A binder for this site on an M48 family peptidase from a Microbacteriaceae bacterium had to satisfy two kinds of chemistry: an exposed strand edge offering backbone hydrogen bonds, and a hydrophobic helical surface bordered by charged side chains.

Target sequence: MLEHLEDREWSFGFDSGRRRAGLCSYNDKRITVSKYLALVHSIDDVMQTVKHEIAHALVGPKEGHGKKWLATAKRIGYRNETYTGNEIAKAYAPYRGLCPNGHEHFRYQRPKRLYSCHHCASGFRKEYLIDWMARAS

Starting nanobody (VHH): QVQLQESGGGLVQAGGSLRLSCAGSGRTSSIILIAWFRQAPGKEREFVSSIYLDYGLRVYRDSVKGRFTIARDNAANAVYLQMNSLKPEDTAVYYCAADLEGEPGFYWGQGTQVTVSS

Backbone model:
């Protein structure tokens, strides 16, 4: 398990990720967490994302989210397997969009062009335009 | 339950060093992670460094990597944070936190003040 940790000193920082909660960079020996997560979640919730990424650092890049990864993650106290970048955006992105069929979309920046719902159809289709609104902050 | 007590804080000039210690009592054998956080007045509490005790993995905030060292002192049943090359921006209350197997959330110490004068 530790054979992937030749230097057991890693760095931690924040990134601007909008759709993922965290990232493990093996080449840089670096763990990052979305700054949007840190603005609005408890330290304990942020640490769940960090532990998810620490488990990747401990088991190496070939394990993905397999059994070895999961066993290691649980051993270091990871408990929340459902946290995703989409859930961060749903909670915190300032712009929410609805398509005519009710699919939700989220953006951190004001939409500057027309977008159509890819859940309704592949490619751009005017009958599935997303209707955007700013959310109360 | 676990109780944590920080020590080693104080006033130091820029470029100086301090060593913080986090001593635990109670169910210390269930601790899987010790972390240091810090909070300056008017700012949010921020991560500084952590150690995953079973694995020996150490993690540092970017701004302190290479200057701070976290390590376990088995003889004292404690974790320390060696802070070298201190800068005025390191001024904060430093908190030790412990994550226990099977329990959500951190146990927190009461904090120790570190002040770095220019």
């Amino acid at each position: 398990m530790l054979e992937h940790l030749e230097d057991r000193e890693w760095s931690f920082g924040f990134d601007s990720g909008r759709r993922r909660a965290g990232l493990c960079s093996y080449n840089d020996k670096r763990i990052t967490v979305s700054k949007y997560l840190a603005l609005v979640h408890s330290i304990d919730d942020v640490m769940q994302t960090v532990k998810h990424e620490i488990a990747h650092a401990l088991v190496g890049p070939k394990e993905g989210h397999g059994k070895k990864w999961l066993a290691t993650a649980k051993r270091i106290g990871y408990r929340n397997e459902t946290y995703t970048g989409n859930e961060i955006a749903k909670a915190y992105a300032p712009y929410r969009g609805l398509c005519p069929n009710g699919h939700e979309h989220f953006r951190y920046q004001r939409p500057k062009r027309l977008y159509s719902c890819h859940h309704c159809a592949s490619g751009f289709r005017k009958e599935y335009l997303i209707d955007w609104m700013a959310r109360a902050s | 339950q676990v109780q944590l007590q920080e020590s080693g804080g104080g006033l130091v000039q820029a470029g100086g060093s301090l060593r913080l210690s986090c001593a635990g009592s109670g169910r210390t054998s269930s601790i899987i992670l010790i972390a240091w956080f810090r909070q300056a007045p008017g700012k949010e509490r921020e991560f500084v460094s952590s150690i995953y005790l079973d694995y020996g993995l150490r993690v540092y905030r970017d701004s302190v990597k290479g200057r701070f060292t976290i390590a376990r002192d088995n003889a004292a049943n404690a974790v320390y944070l060696q802070m070298n090359s201190l800068k005025p921006e390191d001024t904060a209350v430093y908190y030790c936190a412990a994550d226990l197997e099977g329990e959500p959330g951190f146990y927190w110490g009461q904090g120790t003040q570190v002040t770095v004068s220019s």

Both chains are numbered sequentially, without an antibody scheme. All structures and outcomes here were computed, by predicting each complex and scoring its interface, and none was measured.

In the starting model, nanobody residues Arg58, Tyr60 and Asp62 paired through their backbones with the target's edge from Arg8 to Phe12. CDR2 covered the target's Ile54, Leu58 and Ile76, while framework and CDR3 residues gathered around its Ile43. Each mutant was built on the incumbent, the best design so far, and compared with it.

The first mutant combined D54E, L57F and R58Y in CDR2, and predicted binding was stronger. Binder Asp54 had only grazed target Arg75, whereas the longer Glu54 formed a salt bridge with it. Phe57 kept the leucine's contacts with the target's Arg8, Trp10, Ile54 and Leu58 and added Ala57. Tyr58 gave up a salt bridge to target Glu9 but preserved the backbone pairing. No mutation could be credited alone, and all three entered the incumbent.

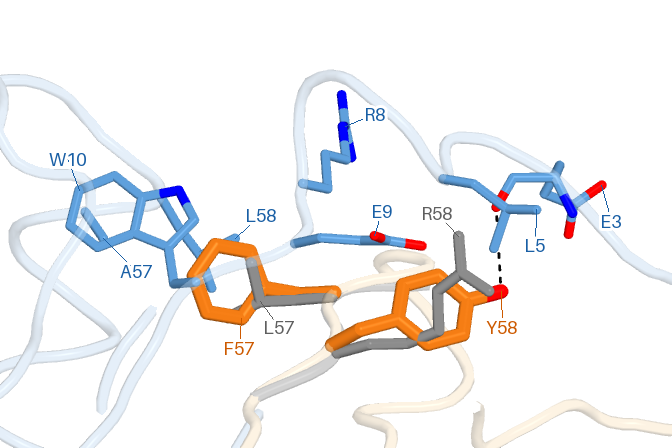
L57F and R58Y near target Arg8, Glu9, Trp10 and Leu58, with old side chains gray, new ones orange and target residues blue. In every panel, a dashed line is a polar contact in that particular model; the text goes by what most predictions agree on, which may be fewer bonds.

F57Y, D99T and G105E together were predicted to impair binding severely. Tyr57 lost target Ile54, perhaps because a hydroxyl suits that hydrophobic patch poorly. In CDR3, Thr99 touched target Ile76 but could not replace the aspartate's salt bridge to Lys51. Glu105 found no stable partner, whereas the glycine backbone had hydrogen-bonded to target Asp44. Any of these losses could have mattered.

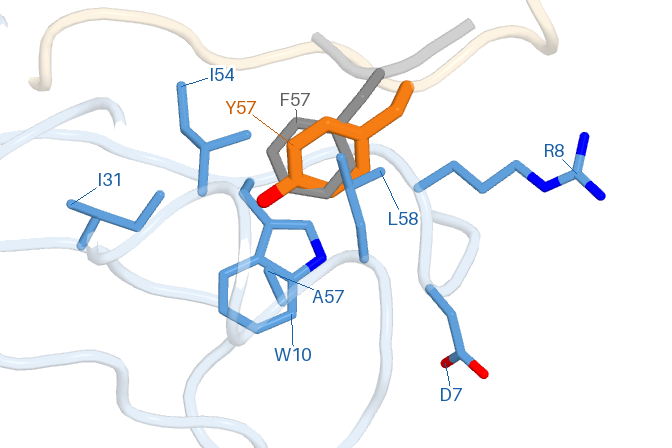
F57Y with target Trp10, Ile54, Ala57 and Leu58.

The mutant carrying Y52D, Y55K and Y58F was far inferior by the score and could not be placed reliably on the target. In the incumbent, binder Tyr52 lay against target Ile54 and Ile76, and binder Tyr55 covered Leu58 and Ile76 while hydrogen-bonding to Arg75. Putting charges in place of rings over this nonpolar surface was plausibly more damaging than removing the hydroxyl of Tyr58.

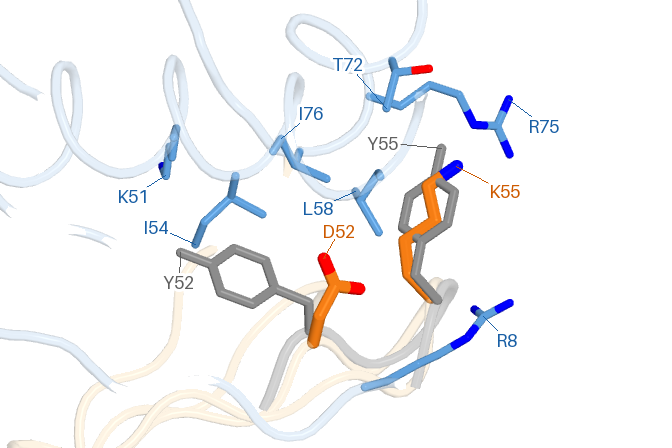
Y55K and Y52D, laid onto the incumbent's pose, near target Ile54, Leu58, Arg75 and Ile76.

With Y55R alone, predicted binding was weaker. The arginine still touched target Leu58 and hydrogen-bonded to its backbone, but it lost the tyrosine's contacts with Arg75 and Ile76 and brought positive charge close to target Arg8. The pose shifted, and binder Tyr52 left target Ile54. Repulsion and poorer hydrophobic cover were both likely contributors.

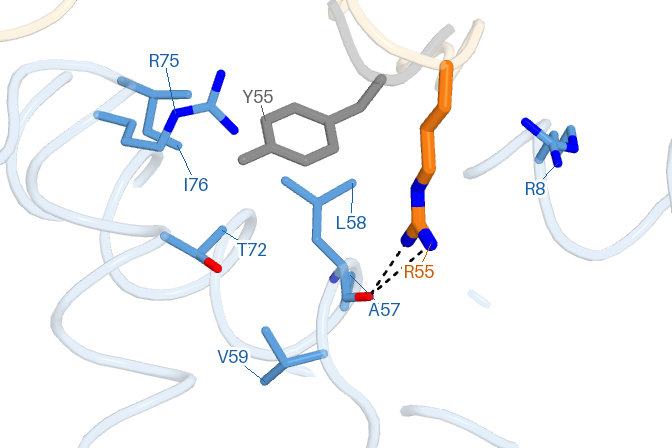
Y55R among target Arg8, Leu58, Arg75 and Ile76.

Y55H, at the same position, was predicted to impair binding greatly. No trustworthy arrangement of the complex emerged, so there were no new contacts to explain the result. Histidine is aromatic but smaller and more polar than tyrosine, and it may have been unable to span target Leu58 and Ile76.

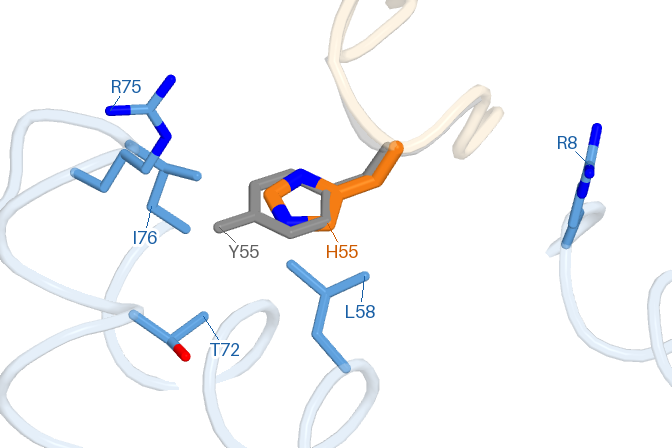
Y55H with target Leu58, Arg75 and Ile76.

Pairing Y58F with V59Y made predicted binding much weaker and again left the binder's position uncertain. Both residues belong to the stretch that runs along the target strand, where Val59 had rested against target Phe12. A bulky tyrosine there might have crowded the backbone pairing, though its effect was not separated from that of Y58F.

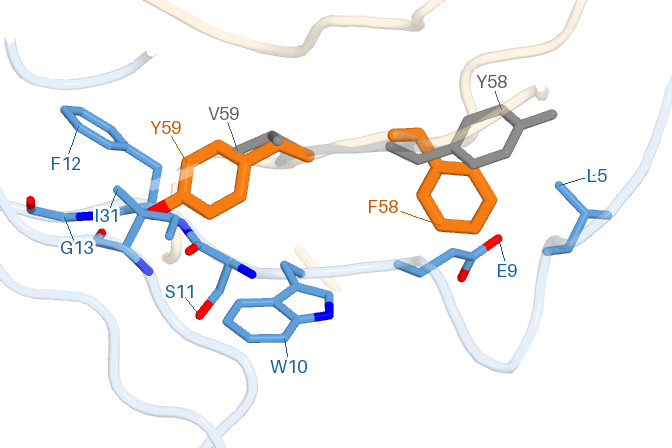
V59Y and Y58F, overlaid on the incumbent's pose, beside target Glu9, Trp10 and Phe12.

G56D in CDR2 was predicted to improve binding and was carried forward. The contacts did not explain why: the aspartate, like the glycine, only brushed target Arg8, and binder Pro104 lost its hold on target Arg79. A negative charge near Arg8 could have helped at longer range, but no salt bridge appeared.

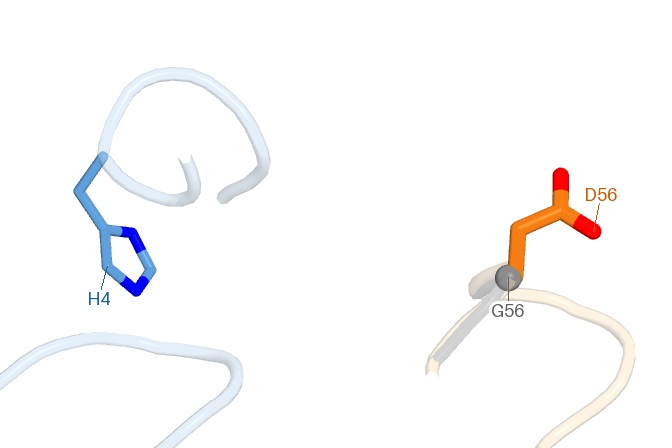
G56D with target His4.

Y52F with F57L was inferior by the score. Phe52 retained the tyrosine's contacts with target Ile54 and Ile76. Binder Phe57 had by now been touching target Leu5, Arg8, Trp10, Ile54, Ala57 and Leu58, and leucine reached only Trp10, Ile54 and Leu58. Binder Tyr55 also lost its backbone hydrogen bond to target Arg8. An underfilled hollow was a reasonable explanation, although the missing hydroxyl at position 52 could have contributed.

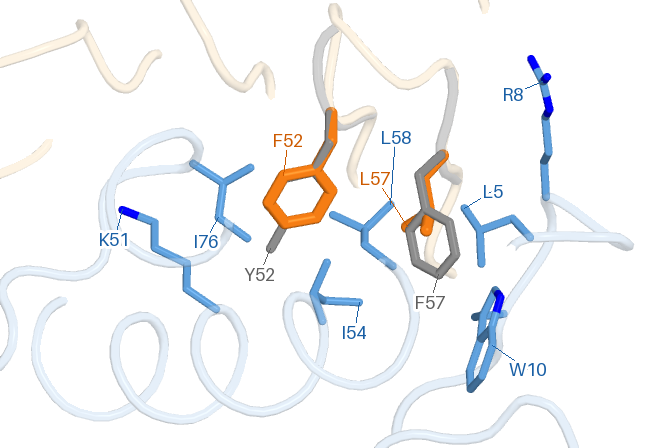
F57L and Y52F near target Leu5, Trp10, Ile54 and Ile76.

Predicted binding was essentially unchanged by E54D, P104W and G105H. Binder Asp54 managed the salt bridge to target Arg75 this time, suggesting that charge mattered more than length. In CDR3, Trp104 and His105 turned glancing contacts into closer ones with target Arg79 and Asp44, respectively. The added contact at this polar rim brought no net gain, and the incumbent stayed.

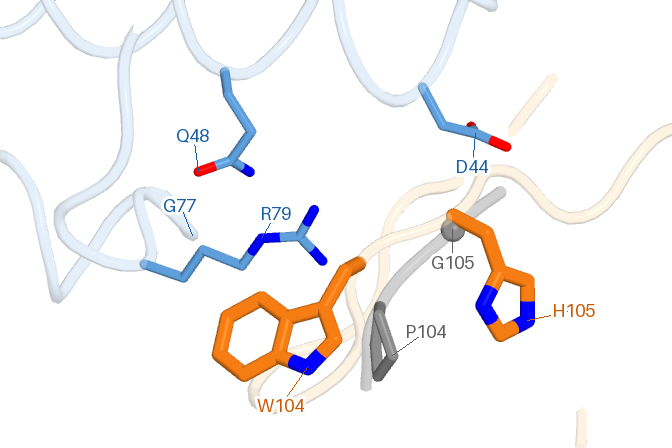
P104W and G105H beside target Asp44 and Arg79.

The combination of Y52F, Y58F and G105S was predicted to impair binding. Both phenylalanines kept the contacts of the tyrosines they replaced, including the backbone pairing at binder position 58, and Ser105 added a hydrogen bond to target Asp44. The contacts therefore offered no reason for the decline.

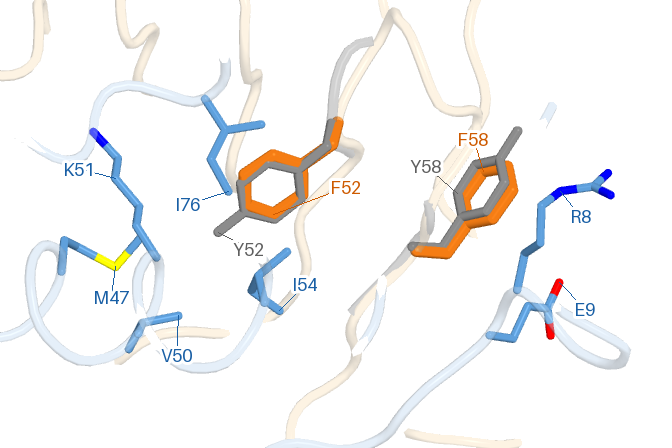
Y58F and Y52F with target Arg8, Glu9, Ile54 and Ile76.

I32R in CDR1 left the score about level and was not adopted. The isoleucine had leaned on target Ile76, whereas the arginine only skimmed the segment from Lys74 to Gly77. That small hydrophobic contact seemed dispensable.

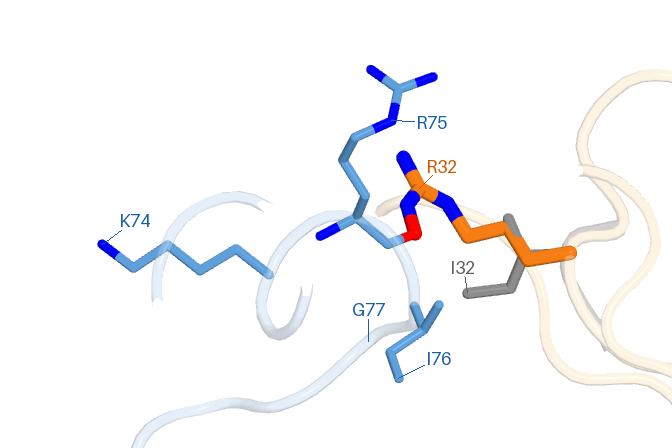
I32R alongside target Lys74, Arg75, Ile76 and Gly77.

For F57V with Y58W, predicted binding was weaker. Of the broad patch that Phe57 had covered, valine reached only target Leu58. Trp58 preserved the backbone pairing and the contacts with target Arg8 and Glu9, but binder Val59 lost target Phe12, and binder Lys65 lost its hydrogen bond to the Glu9 backbone. As with leucine, too little bulk at position 57 was the likelier cause.

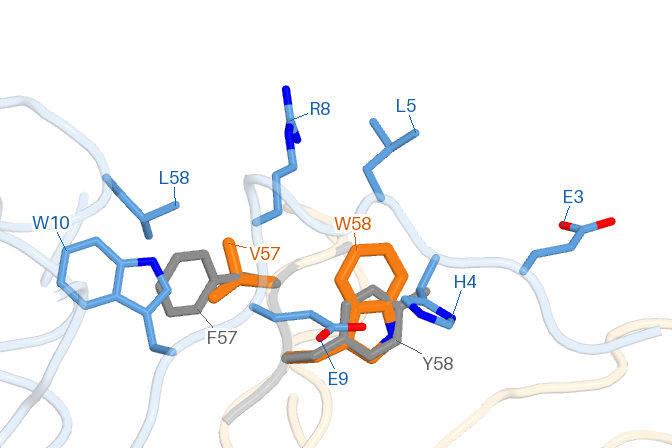
F57V and Y58W near target Leu5, Glu9, Trp10 and Leu58.

A mutant bearing I32V, Y52F and F57W proved greatly inferior by the score, with no dependable model of the complex. Tryptophan may have been too large for the space between target Trp10 and Ile54 that Phe57 had filled. The other two mutations altered side chains touching target Ile76, however, so the cause remained open.

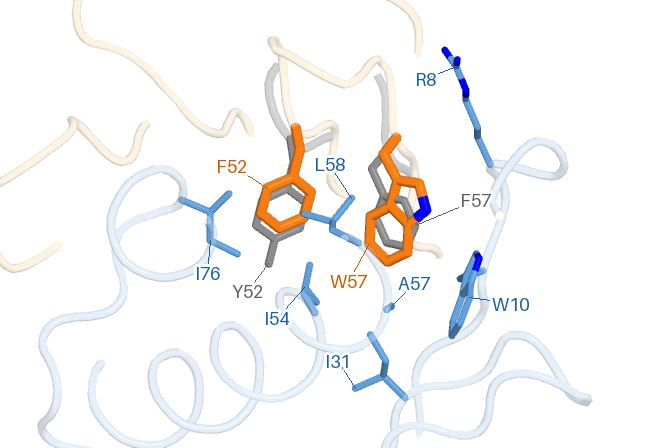
F57W and Y52F with target Trp10, Ile54, Leu58 and Ile76.

On its own, G105S made no appreciable difference to predicted binding and was not kept. The serine, like the glycine, made only fleeting contact with target Asp44. This suggested that the earlier decline with Y52F, Y58F and G105S came from removing one or both tyrosine hydroxyls.

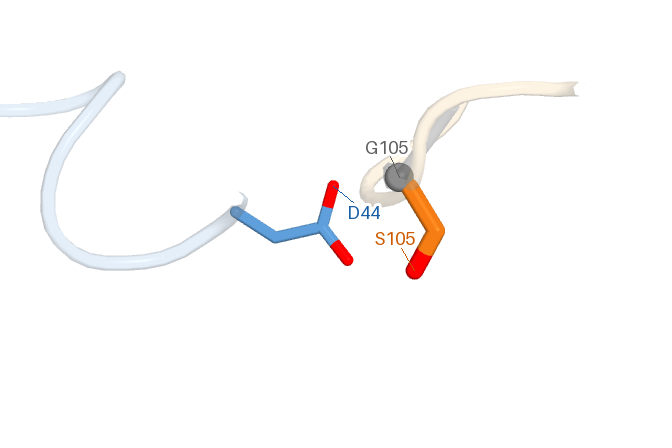
G105S next to target Asp44.

I32R together with V59L was superior by the score and became the incumbent. Binder Leu59 extended the valine's contact with target Phe12 to Trp10 and Ser11. Arg32 now lay against target Ile76 and hydrogen-bonded to the Arg75 backbone, despite the nearby positive charge of Lys51. Binder Tyr52 gained a hydrogen bond to the Ile76 backbone, and framework Phe37 and Phe47 reached target Met47, although binder Phe57 lost Arg8 and Phe106 lost Ile43. Because I32R alone had been neutral, Leu59 probably helped, either directly or in concert with the arginine.

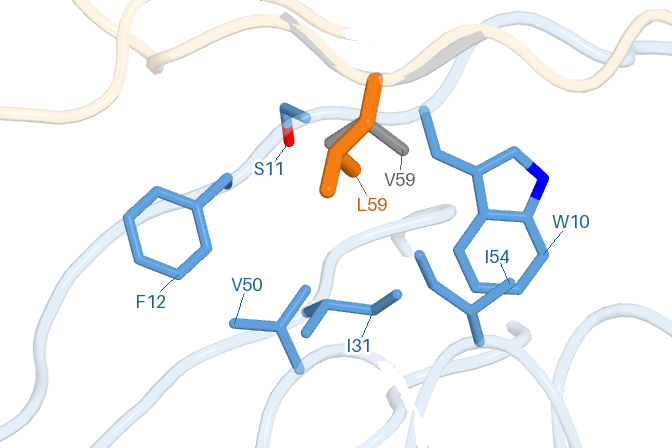
V59L with target Trp10, Ser11 and Phe12.

Y52W was predicted to weaken binding sharply. The tryptophan still met target Ile54 and Ile76 and also touched Lys51, but the hydrogen bond to the Ile76 backbone disappeared. So did the bond from binder Arg32 to target Arg75 and the contacts of framework Phe37 and Phe47 with target Met47. The larger ring appeared to unsettle its neighbours, costing more than it added.

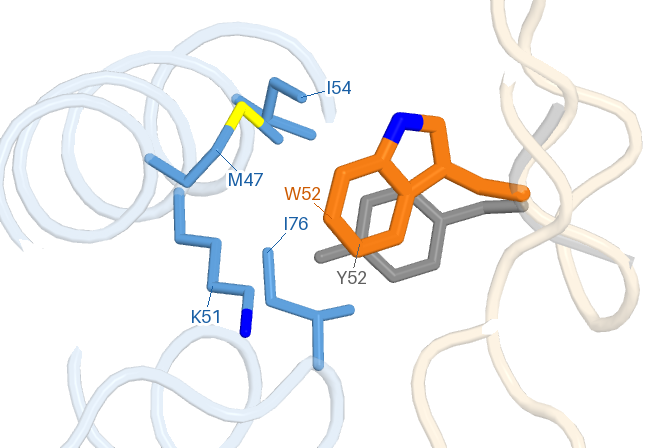
Y52W among target Met47, Lys51, Ile54 and Ile76.

The best design overall carried I32R, D54E, G56D, L57F, R58Y and V59L. Its predicted binding was far stronger than that of the starting nanobody, and its interface was modelled with confidence.

Final sequence: QVQLQESGGGLVQAGGSLRLSCAGSGRTSSIRLIAWFRQAPGKEREFVSSIYLEYDFYLYRDSVKGRFTIARDNAANAVYLQMNSLKPEDTAVYYCAADLEGEPGFYWGQGTQVTVSS

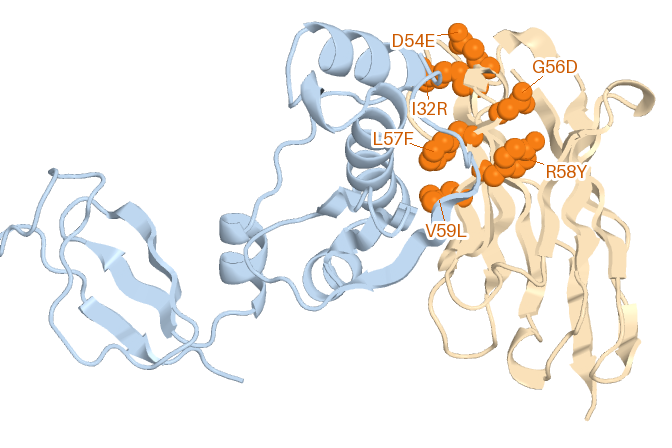
The final complex, with the target pale blue, the binder pale orange and side chains that differ from the start as orange spheres.

The predictions favored a binder that pairs its backbone with the target's strand edge through positions 58, 60 and 62 and covers the adjoining hydrophobic surface with closely fitted side chains. Phenylalanine suited binder position 57, between target Trp10, Ile54 and Leu58, and leucine suited position 59, against Phe12. Tyrosine was preferred at 52 and 55, around target Ile76, and on less direct evidence at 58. Binder Phe37, Phe47, Phe106 and Trp108 supplied further nonpolar cover over target Ile43 and Met47.

At the rim, the favored design set acidic residues near the target's basic ones: binder Glu54 with Arg75, Asp62 with Arg30, Asp99 with Lys51 and, more loosely, Asp56 near Arg8. Binder positions 32, 104 and 105 looked more tolerant, though glutamate at 105 appeared in a poorly scoring mutant. The clearest things to avoid were arginine or histidine at 55 and tryptophan at 52. On evidence from combined mutations, the predictions also disfavored shrinking or enlarging Phe57, placing a large ring at 59 and stripping the hydroxyls from the CDR2 tyrosines.